# A two-helix minibinder on a GntR-family regulator, position by position

The target is a GntR-family regulatory protein from Lactonifactor, possibly just one domain of it.

Target sequence: MFYNEKNIKRVKSLITSTNTANAVMDYLKEQIINGGYKPGEKINIDELSKEIQISKIPIREALMQLQPIGLVDYTANVGMRVAAIDNDEAADILEVLSLLTGREYTLGRLKADGAMSVYQELMGYANICSNSHLKEVIQIYSNQLLLWREE

Starting binder: MKSLDELSEEEYVELMDAAISALEEQVEKAKKSGNEKLARVYEIQKREFEMQKAEYLALQYFLRNQ

This is the structural model for those sequences.
Amino acid sequence: MFYNEKNIKRVKSLITSTNTANAVMDYLKEQIINGGYKPGEKINIDELSKEIQISKIPIREALMQLQPIGLVDYTANVGMRVAAIDNDEAADILEVLSLLTGREYTLGRLKADGAMSVYQELMGYANICSNSHLKEVIQIYSNQLLLWREE
Amino acid sequence: MKSLDELSEEEYVELMDAAISALEEQVEKAKKSGNEKLARVYEIQKREFEMQKAEYLALQYFLRNQ
């Protein structure tokens, strides 16, 4: 496939900082879900930029997108951290998930079975869910359970 | 330079295919240099363009069949 100069410039303009930030956000979400970060772990933007060889701007934008879905916390003058949820927060999330699925999820079950086991059961429910909005909400809260810090 | 909504279907598909091909080259370069993390970011970005192209074509099919 041959590109003329016009198409080459248009292709470069189409691949923007915003598109890169979205890809970095999905990449970081994958890493958090797959255990590449520990709950509460600090995120050093300079180190991440060097590791993945992507500039800091799209990385910062990606991290800001992870905050409203509960995977990253930003505190002024402290910086970015992977979120961590305590037992009270986990119990609250499990209450919501129990209402949404019609199943019983409790902190006791989370402690007994472990976060990954509970997560996988919830993903099984989400995978057969035909309501795309319900599926999305289950996925968001289930992802947050993986960041439960059992003390 | 025309906005994306001013392109013909053929021009849009050509542009999207060019972007997808460019990102595939970046994936392969990153893998050859041993940077699997960067390769994964480019793979995700490539798939985003693939989805955008598929959605566009589905819309064009729908509009032609009204």

Every structure and outcome below was computed by a prediction model, not measured, and real binding may differ.

## Helix 2 and the N-terminal loop

The first round paired two substitutions on the binder's second helix, Leu38→Phe + Gln45→His. As far as binding the target goes, the pair is predicted to be strongly detrimental next to the starting design, which remained the incumbent. Leu38 had packed against the target's Ile52 and Ile54, while Gln45 hydrogen-bonded to Thr20 and rested on Ala23. The model found no dependable placement for the variant, so its new contacts can't be read. Disturbing a greasy contact and a polar one together may have cost too much support, but neither substitution can be singled out.

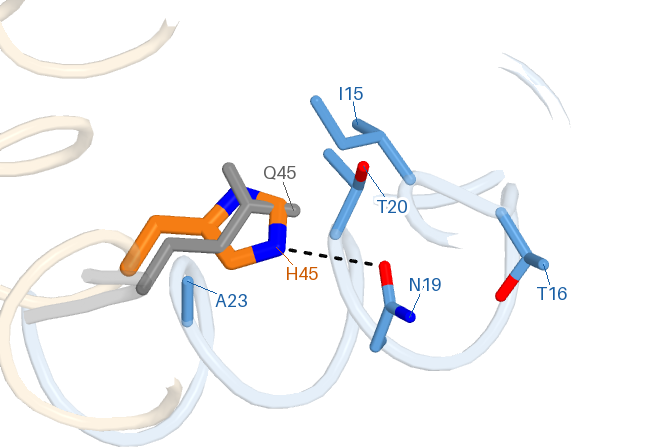
Close-up of Gln45→His, old side chain in gray and new one in orange, with the target's Ile15, Thr16, Asn19, Thr20 and Ala23 in blue. The close-ups each come from a single predicted structure, whose polar contacts are dashed; the text counts only contacts that most of the models share.

Next came Met1→Glu + Ser3→Asp in the N-terminal loop, with Val41→Ala on helix 2. This variant probably binds much less strongly than the incumbent, which stayed put. Met1 had packed on the target's Arg10, Ser3 only brushed that same arginine, and Val41 sat against Ala23, Tyr27 and Ile54. Again the predicted placement was too uncertain to interpret. Alanine is smaller than valine, so lost packing at 41 is a plausible contributor, though the three changes can't be separated.

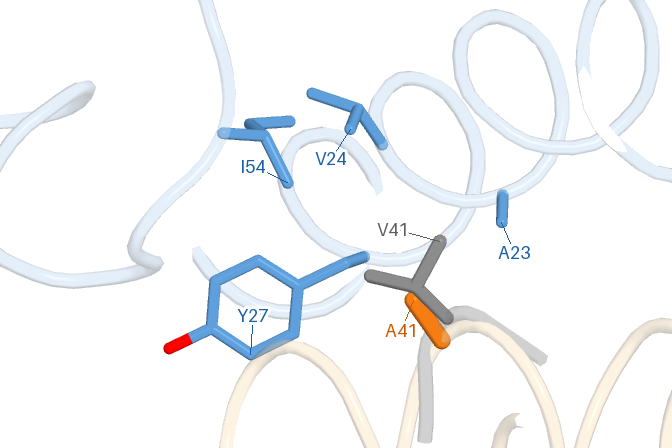
Close-up of Val41→Ala with the target's Ala23, Val24, Tyr27 and Ile54.

The third round combined Met1→Glu + Leu4→Gln + Gln45→Phe. Judged against the incumbent, still the starting design, this variant's predicted hold on the target is far looser. In the loop, Leu4 had packed on the target's Leu14 and Met1 on Arg10; on helix 2, Gln45 had its hydrogen bond to Thr20. No trustworthy arrangement emerged for the replacements. Glutamine is a more polar partner for Leu14 than leucine is, which may have hurt, but the blame can't be divided.

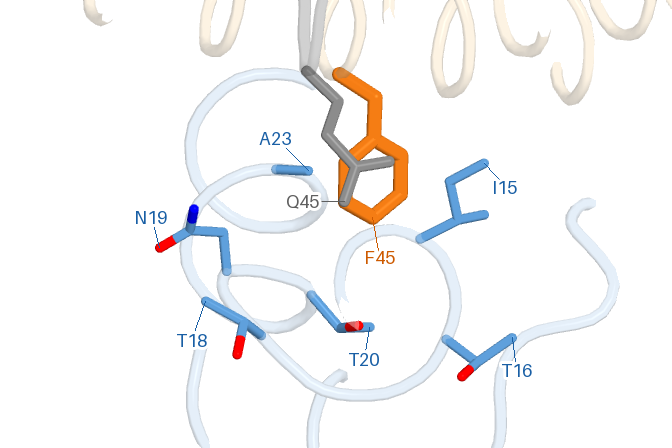
Close-up of Gln45→Phe with the target's Ile15, Thr16, Thr18, Asn19, Thr20 and Ala23.

## Helix 1 near Tyr3, helix 2 near Asp26

So here's the deal with Ala18→Gly + Ser21→Ala on helix 1 plus Glu48→Asn on helix 2: the variant is predicted to bind the target better, and it became the new incumbent, carrying all three changes. Ala18 had packed on the target's Tyr3; Gly18 only grazes Val11. Residue 21 had no lasting target contact before or after. Glu48 had placed its negative charge close to Asp26, and Asn48 now lightly touches Asn22, Ala23 and Asp26. Phe49 also gained packing on Asn19, while Leu15 lost its packing on Leu14. Removing the clash of like charges is a sensible explanation, but no variant tested it alone.

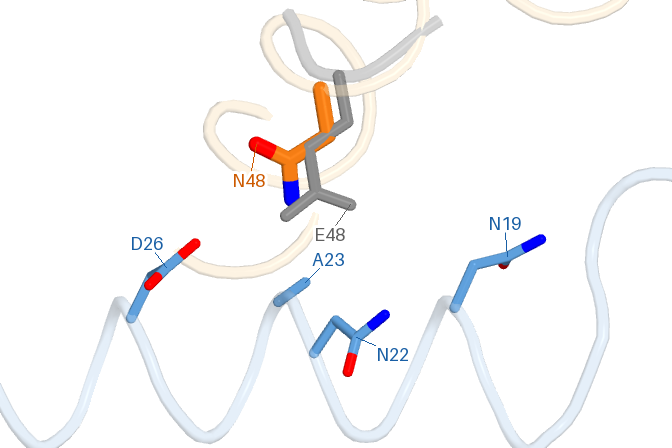
Close-up of Glu48→Asn with the target's Asn19, Asn22, Ala23 and Asp26.

From that design, the next round made Leu38→Ile + Phe49→Ala, both on helix 2. As far as binding the target goes, the pair is predicted to be strongly detrimental, so the incumbent held. Leu38 had packed on the target's Ile52 and Ile54, and Phe49 on Leu14, Ile15 and Asn19. The model couldn't settle the new interface. Alanine offers far less surface than phenylalanine, so lost packing at 49 probably contributed; the part played by isoleucine is unknown.

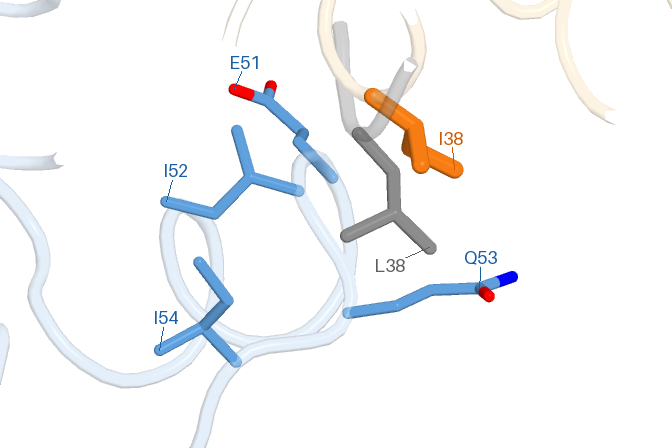
Close-up of Leu38→Ile with the target's Glu51, Ile52, Gln53 and Ile54.

Then came Lys2→Arg in the loop with Ile44→Ser + Asn48→Phe on helix 2. This variant probably binds much less strongly than the incumbent, which was kept. Residue 2 had used its backbone to hydrogen-bond to the target's Arg10. Ile44 had packed on Ala23, Asp26 and Tyr27, with Asn48 lightly touching the neighboring Asn22, Ala23 and Asp26. The variant's own contacts were too uncertain to describe. Small, polar serine is a poor stand-in for isoleucine's greasy bulk, which may explain part of the drop.

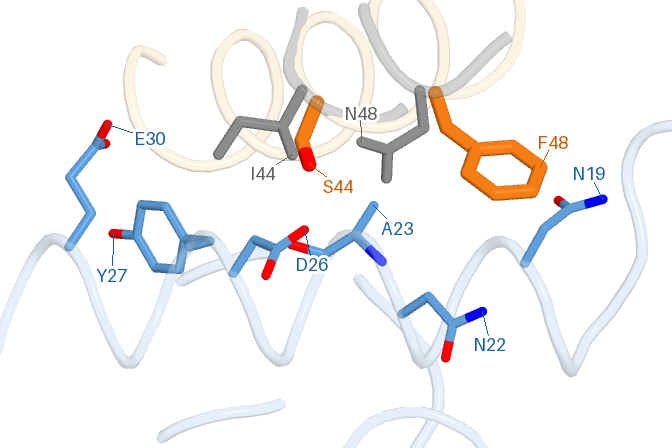
Close-up of Ile44→Ser and Asn48→Phe, with the variant laid onto the earlier design's pose, and the target's Asn19, Asn22, Ala23, Asp26, Tyr27 and Glu30.

The following round tried Gly18→Glu + Ala19→Ile on helix 1 and Lys37→Arg on helix 2. Judged against the incumbent, which survived, the variant's predicted hold on the target is far looser. That's surprising on paper. Glu18 gained a hydrogen bond to the target's Asn7, and Ile19 packed on Val11, Leu14 and Ile15, where alanine had only grazed the first two. Arg37 kept the salt bridge to Glu51 and added hydrogen bonds to Tyr27 and Tyr37, but lost packing on Glu51 and Ile52. Elsewhere, Leu15 gained Leu14 while Phe49 lost it. These contacts don't account for so large a drop.

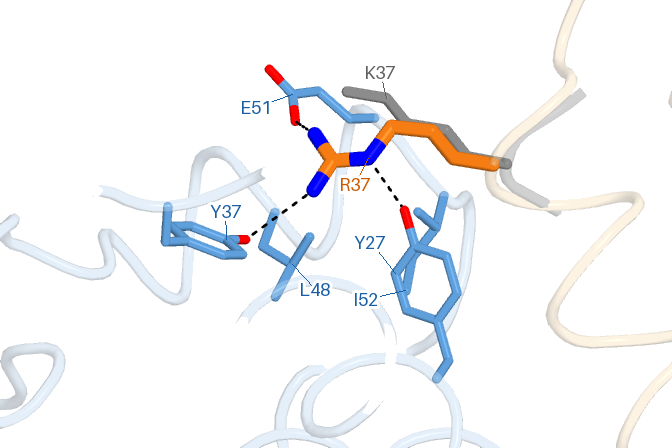
Close-up of Lys37→Arg with the target's Tyr27, Tyr37, Leu48, Glu51 and Ile52.

## The helix faces and the loops beside them

So here's the deal with Leu15→Glu on helix 1 plus Gln45→Glu on helix 2: the variant is predicted to bind the target much worse, and the incumbent stayed. Leu15 had packed on the target's Arg10. Glu15 lost that, despite its opposite charge, and only skimmed Asn7 and Val11. In the incumbent, Gln45 hydrogen-bonded to both Asn19 and Thr20 and packed on Ala23; Glu45 kept the Thr20 bond and Ala23, but merely packed on Asn19. Asn48 gained a hydrogen bond to Asp26. A charged side chain beside greasy Val11 is a plausible cost, though not an isolated one.

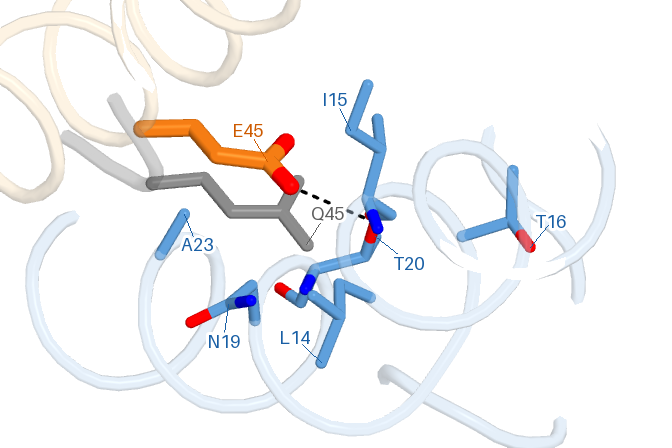
Close-up of Gln45→Glu with the target's Leu14, Ile15, Thr16, Asn19, Thr20 and Ala23.

A related round used Lys2→Gln + Leu15→Glu + Gln45→Val. As far as binding the target goes, this set is predicted to be strongly detrimental, leaving the incumbent unchanged. At stake were the backbone hydrogen bond from residue 2 to the target's Arg10, Leu15's packing on that arginine, and Gln45's bonds to Asn19 and Thr20. No reliable new interface was predicted. Valine's side chain can't hydrogen-bond, so the polar contacts at 45 had no replacement there, which may be one factor among three.

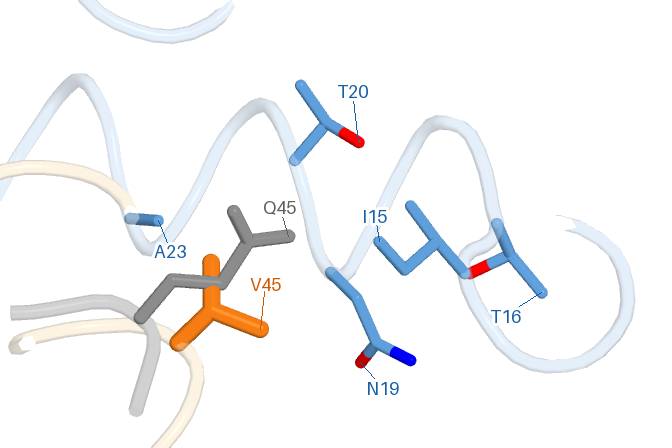
Close-up of Gln45→Val with the target's Ile15, Thr16, Asn19, Thr20 and Ala23.

The next substitutions were Asn35→Glu, in the loop between the helices, and Ile44→Met on helix 2. The variant probably binds much less strongly than the incumbent, which was retained. Yet Glu35 gained a hydrogen bond to the target's Gln53, which Asn35 had only grazed, and Met44 kept Ala23, Asp26 and Tyr27 while adding Glu30. Around them, Leu38 traded Ile54 for Gln53, Val41 gained Ile52, Lys37 lost Ile52, and Asn48 hydrogen-bonded to Asp26. The contacts leave the size of the loss unexplained.

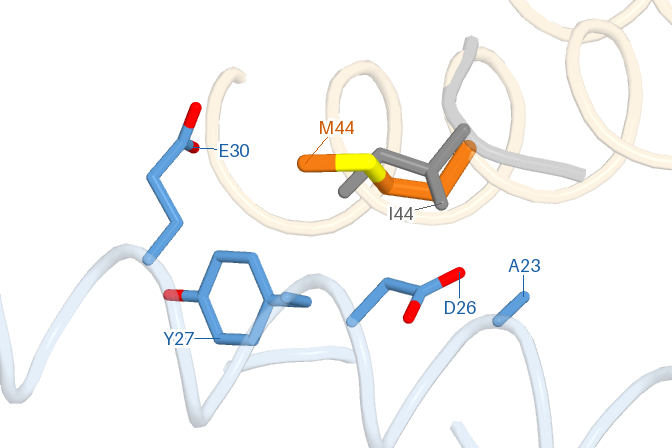
Close-up of Ile44→Met with the target's Ala23, Asp26, Tyr27 and Glu30.

Leu7→Met in the loop and Gly18→Arg on helix 1 came next. Judged against the incumbent, which stayed in place, this variant's predicted hold on the target is far looser. Met7 packed on the target's Arg10, which Leu7 had only touched. Arg18 spread light contacts over the target's Met1, Phe2, Tyr3 and Val11, where Gly18 had grazed only Val11. Leu15 gained Val11 and Leu14, but the binder's Met1 lost Arg10 and Leu4 lost Leu14. Weaker anchoring of the loop may have outweighed the gains; which substitution caused it is unclear.

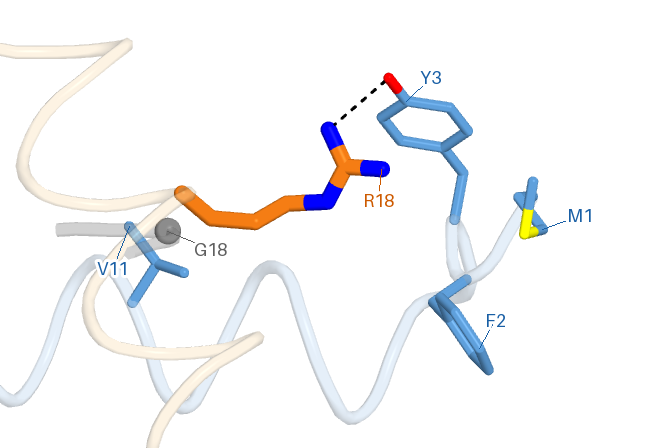
Close-up of Gly18→Arg with the target's Met1, Phe2, Tyr3 and Val11.

So here's the deal with Glu14→Met on helix 1 plus Arg40→Lys + Val41→Lys on helix 2: the variant is predicted to bind the target much worse, so the incumbent continued. Glu14 had only skimmed the target's Asn7. Arg40 packed on Tyr27 and formed a salt bridge with Glu30, while Val41 nestled against Ala23, Tyr27 and Ile54. The variant's placement couldn't be trusted. A charged lysine is ill suited to the largely greasy surroundings of position 41, a likely but unisolated problem.

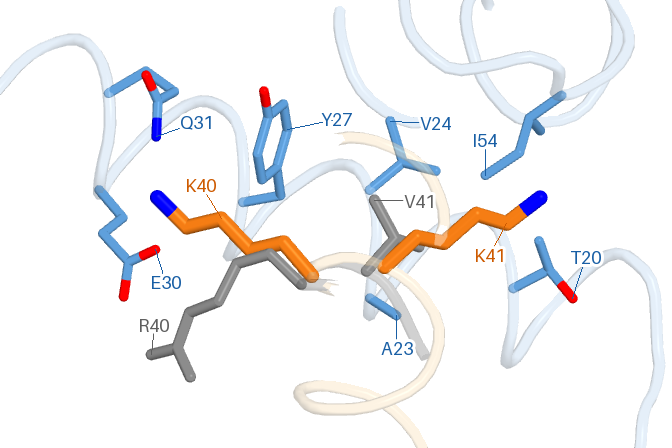
Close-up of Val41→Lys and Arg40→Lys, with the variant laid onto the earlier design's pose, and the target's Thr20, Ala23, Val24, Tyr27, Glu30, Gln31 and Ile54.

## Both helices around Ala23 and Val11

Gly18→Lys + Gln45→Phe was the next pair, one substitution per helix. As far as binding the target goes, it is predicted to be detrimental, and the incumbent remained. Lys18 made only light contact with the target's Asn7 and Val11. Phe45 packed broadly on Ile15, Asn19, Thr20 and Ala23, but gave up the glutamine's hydrogen bonds to Asn19 and Thr20. Leu15 gained Leu14 and Val41 gained Ile52, while Leu23 lost Ile15, Lys37 lost Ile52 and Leu38 swapped Ile54 for Gln53. Extra aromatic surface may not have repaid the lost polar contacts.

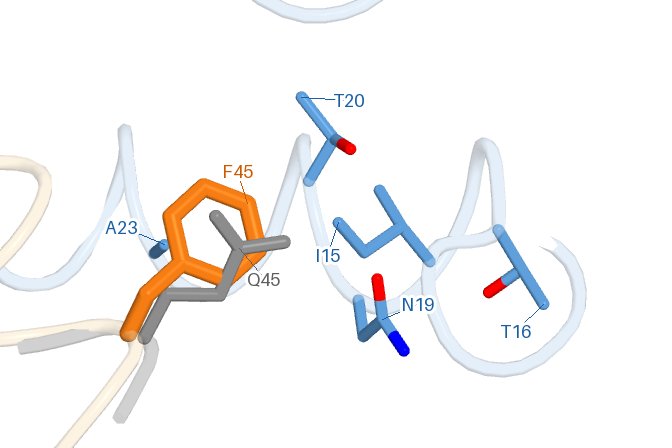
Close-up of Gln45→Phe with the target's Ile15, Thr16, Asn19, Thr20 and Ala23.

Three neighbors on helix 2 then changed together: Arg40→Lys + Ile44→Trp + Gln45→Ala. The variant probably binds much less strongly than the incumbent, which carried on. Lys40 still packed on the target's Tyr27 but lost the salt bridge to Glu30. Trp44 kept isoleucine's contacts and added packing and a hydrogen bond to Glu30. Ala45 lost both hydrogen bonds and only grazed Ala23. Leu15 gained Val11 and Leu14, and Val41 gained Val24. The missing salt bridge and hydrogen bonds are a reasonable joint explanation.

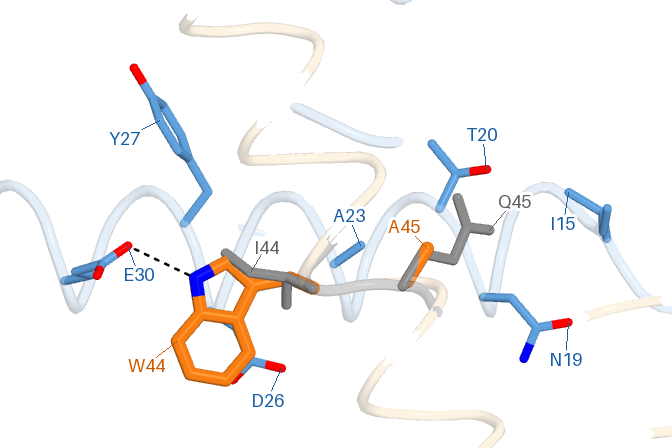
Close-up of Ile44→Trp and Gln45→Ala with the target's Ile15, Asn19, Thr20, Ala23, Asp26, Tyr27 and Glu30.

The next round combined Lys2→Ile in the loop with Val41→Met + Phe49→Lys on helix 2. Judged against the incumbent, again kept, the variant's predicted hold on the target is far looser. The original residues supplied the backbone bond to Arg10, the packing on Ala23, Tyr27 and Ile54, and the packing on Leu14, Ile15 and Asn19, respectively. Nothing firm can be said about the new contacts. Swapping an aromatic ring for a charged chain beside Leu14 and Ile15 probably didn't help.

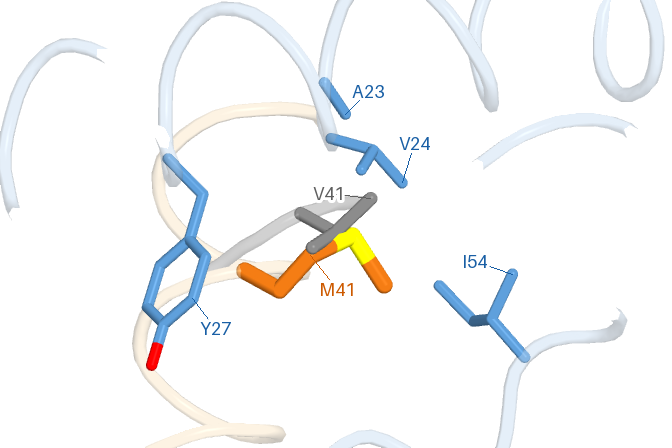
Close-up of Val41→Met with the target's Ala23, Val24, Tyr27 and Ile54.

So here's the deal with Ala19→Glu on helix 1 plus Leu38→Tyr + Gln45→Met on helix 2: the variant is predicted to bind the target much worse, and the incumbent stood. Glu19 gained packing and a salt bridge with the target's Lys12. Tyr38 kept Ile52 but exchanged Ile54 for Gln53, and Met45 packed on Asn19, Thr20 and Ala23 without hydrogen bonds. The whole binder also shifted. Glu6 formed a salt bridge with Arg10 and Leu7 packed on Ile8 and Val11, while residue 2's backbone bond, Leu4's packing on Leu14 and Leu15's packing on Arg10 vanished. With that much movement, no single cause stands out.

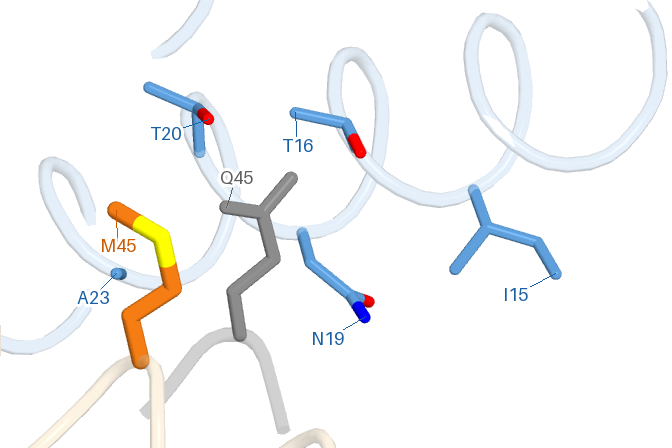
Close-up of Gln45→Met with the target's Ile15, Thr16, Asn19, Thr20 and Ala23.

## The N-terminal loop and helix 1

Lys2→Arg + Leu15→Met followed. As far as binding the target goes, the pair is predicted to be detrimental, so the incumbent was unchanged. Met15 packed on the target's Arg10, Val11 and Leu14, more than Leu15 had managed. Arg2, however, had no lasting target contact, so the backbone hydrogen bond to Arg10 was gone. Losing that bond may have mattered more than the added packing, though the two changes weren't separated.

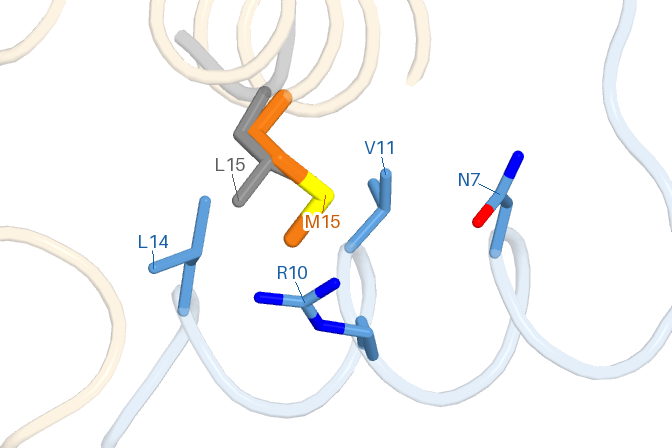
Close-up of Leu15→Met with the target's Asn7, Arg10, Val11 and Leu14.

Then came Met1→Glu in the loop with Ala22→Leu on helix 1. The variant is predicted to bind more strongly than the incumbent and replaced it, adding both changes. Glu1 kept methionine's packing on the target's Arg10 and added a salt bridge. Leu22 packed on Val11, Lys12 and Ile15, where alanine had only brushed Val11. Opposite charges at one site and more greasy surface at the other make a reasonable explanation, but the split between them is unknown.

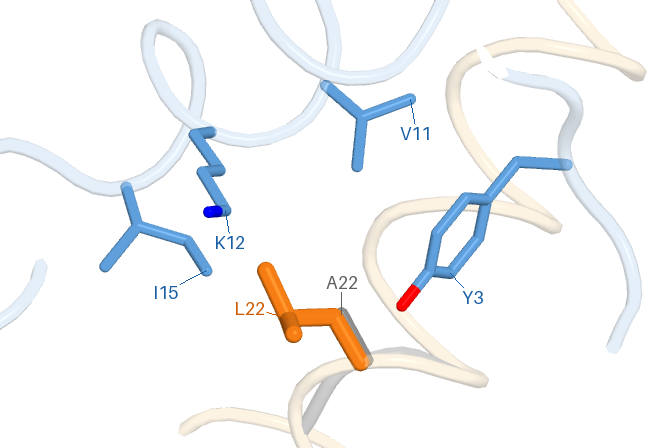
Close-up of Ala22→Leu with the target's Tyr3, Val11, Lys12 and Ile15.

That last variant is the overall best, predicted to bind far better than the starting design. It carries Met1→Glu, Ala18→Gly, Ser21→Ala, Ala22→Leu and Glu48→Asn.

Final binder: EKSLDELSEEEYVELMDGAIALLEEQVEKAKKSGNEKLARVYEIQKRNFEMQKAEYLALQYFLRNQ

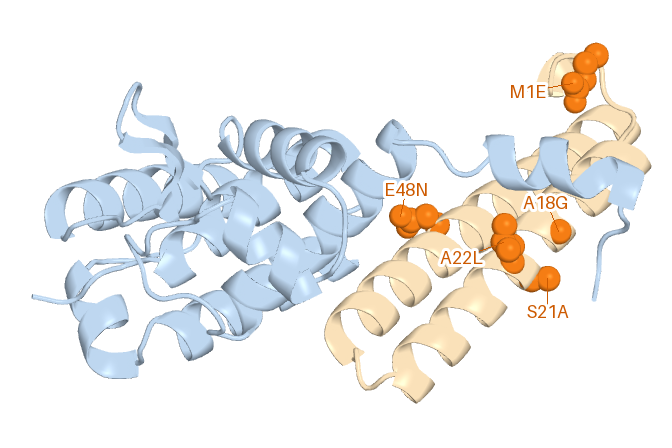
The whole final complex, with the target in pale blue, the binder in pale orange and the side chains that differ from the start as orange spheres.

## What this target wants from a binder

The predictions favor greasy side chains in the middle of helix 2. Leu38 faces the target's Ile54, Val41 covers Ala23, Tyr27 and Ile54, Ile44 covers Ala23, Asp26 and Tyr27, and Phe49 reaches Leu14, Ile15 and Asn19. Every replacement tried at these positions came out worse, including other greasy ones, so size and shape may matter as well as greasiness. All of them had companions, though, so that remains an inference.

Among them, position 45 favors glutamine, which bonds to Asn19 and Thr20 while packing on Ala23. Histidine, phenylalanine, glutamate, valine, alanine and methionine all arrived in losing combinations. Positive charge suits positions 37 and 40, opposite Glu51 and Glu30. At 48, near Asp26, the predictions favor neutral asparagine over glutamate, while phenylalanine appeared only in a losing set.

On the other side, the target's Arg10 favors a negative residue at position 1, the backbone bond from Lys2, and Leu15. Glutamate at 1 also featured in two losing sets, so it isn't enough by itself. Leu22 adds useful greasy cover over Val11 and Ile15. Glycine at 18 belongs to the best design, and the charged residues tried there all came in losing pairs or trios.

What to avoid, as far as these predictions go, is negative charge near Asp26, charge in the greasy patches, and trading away the polar contacts at 45 for bulk. New contacts alone are a poor guide: several variants gained them and were still predicted to bind much worse.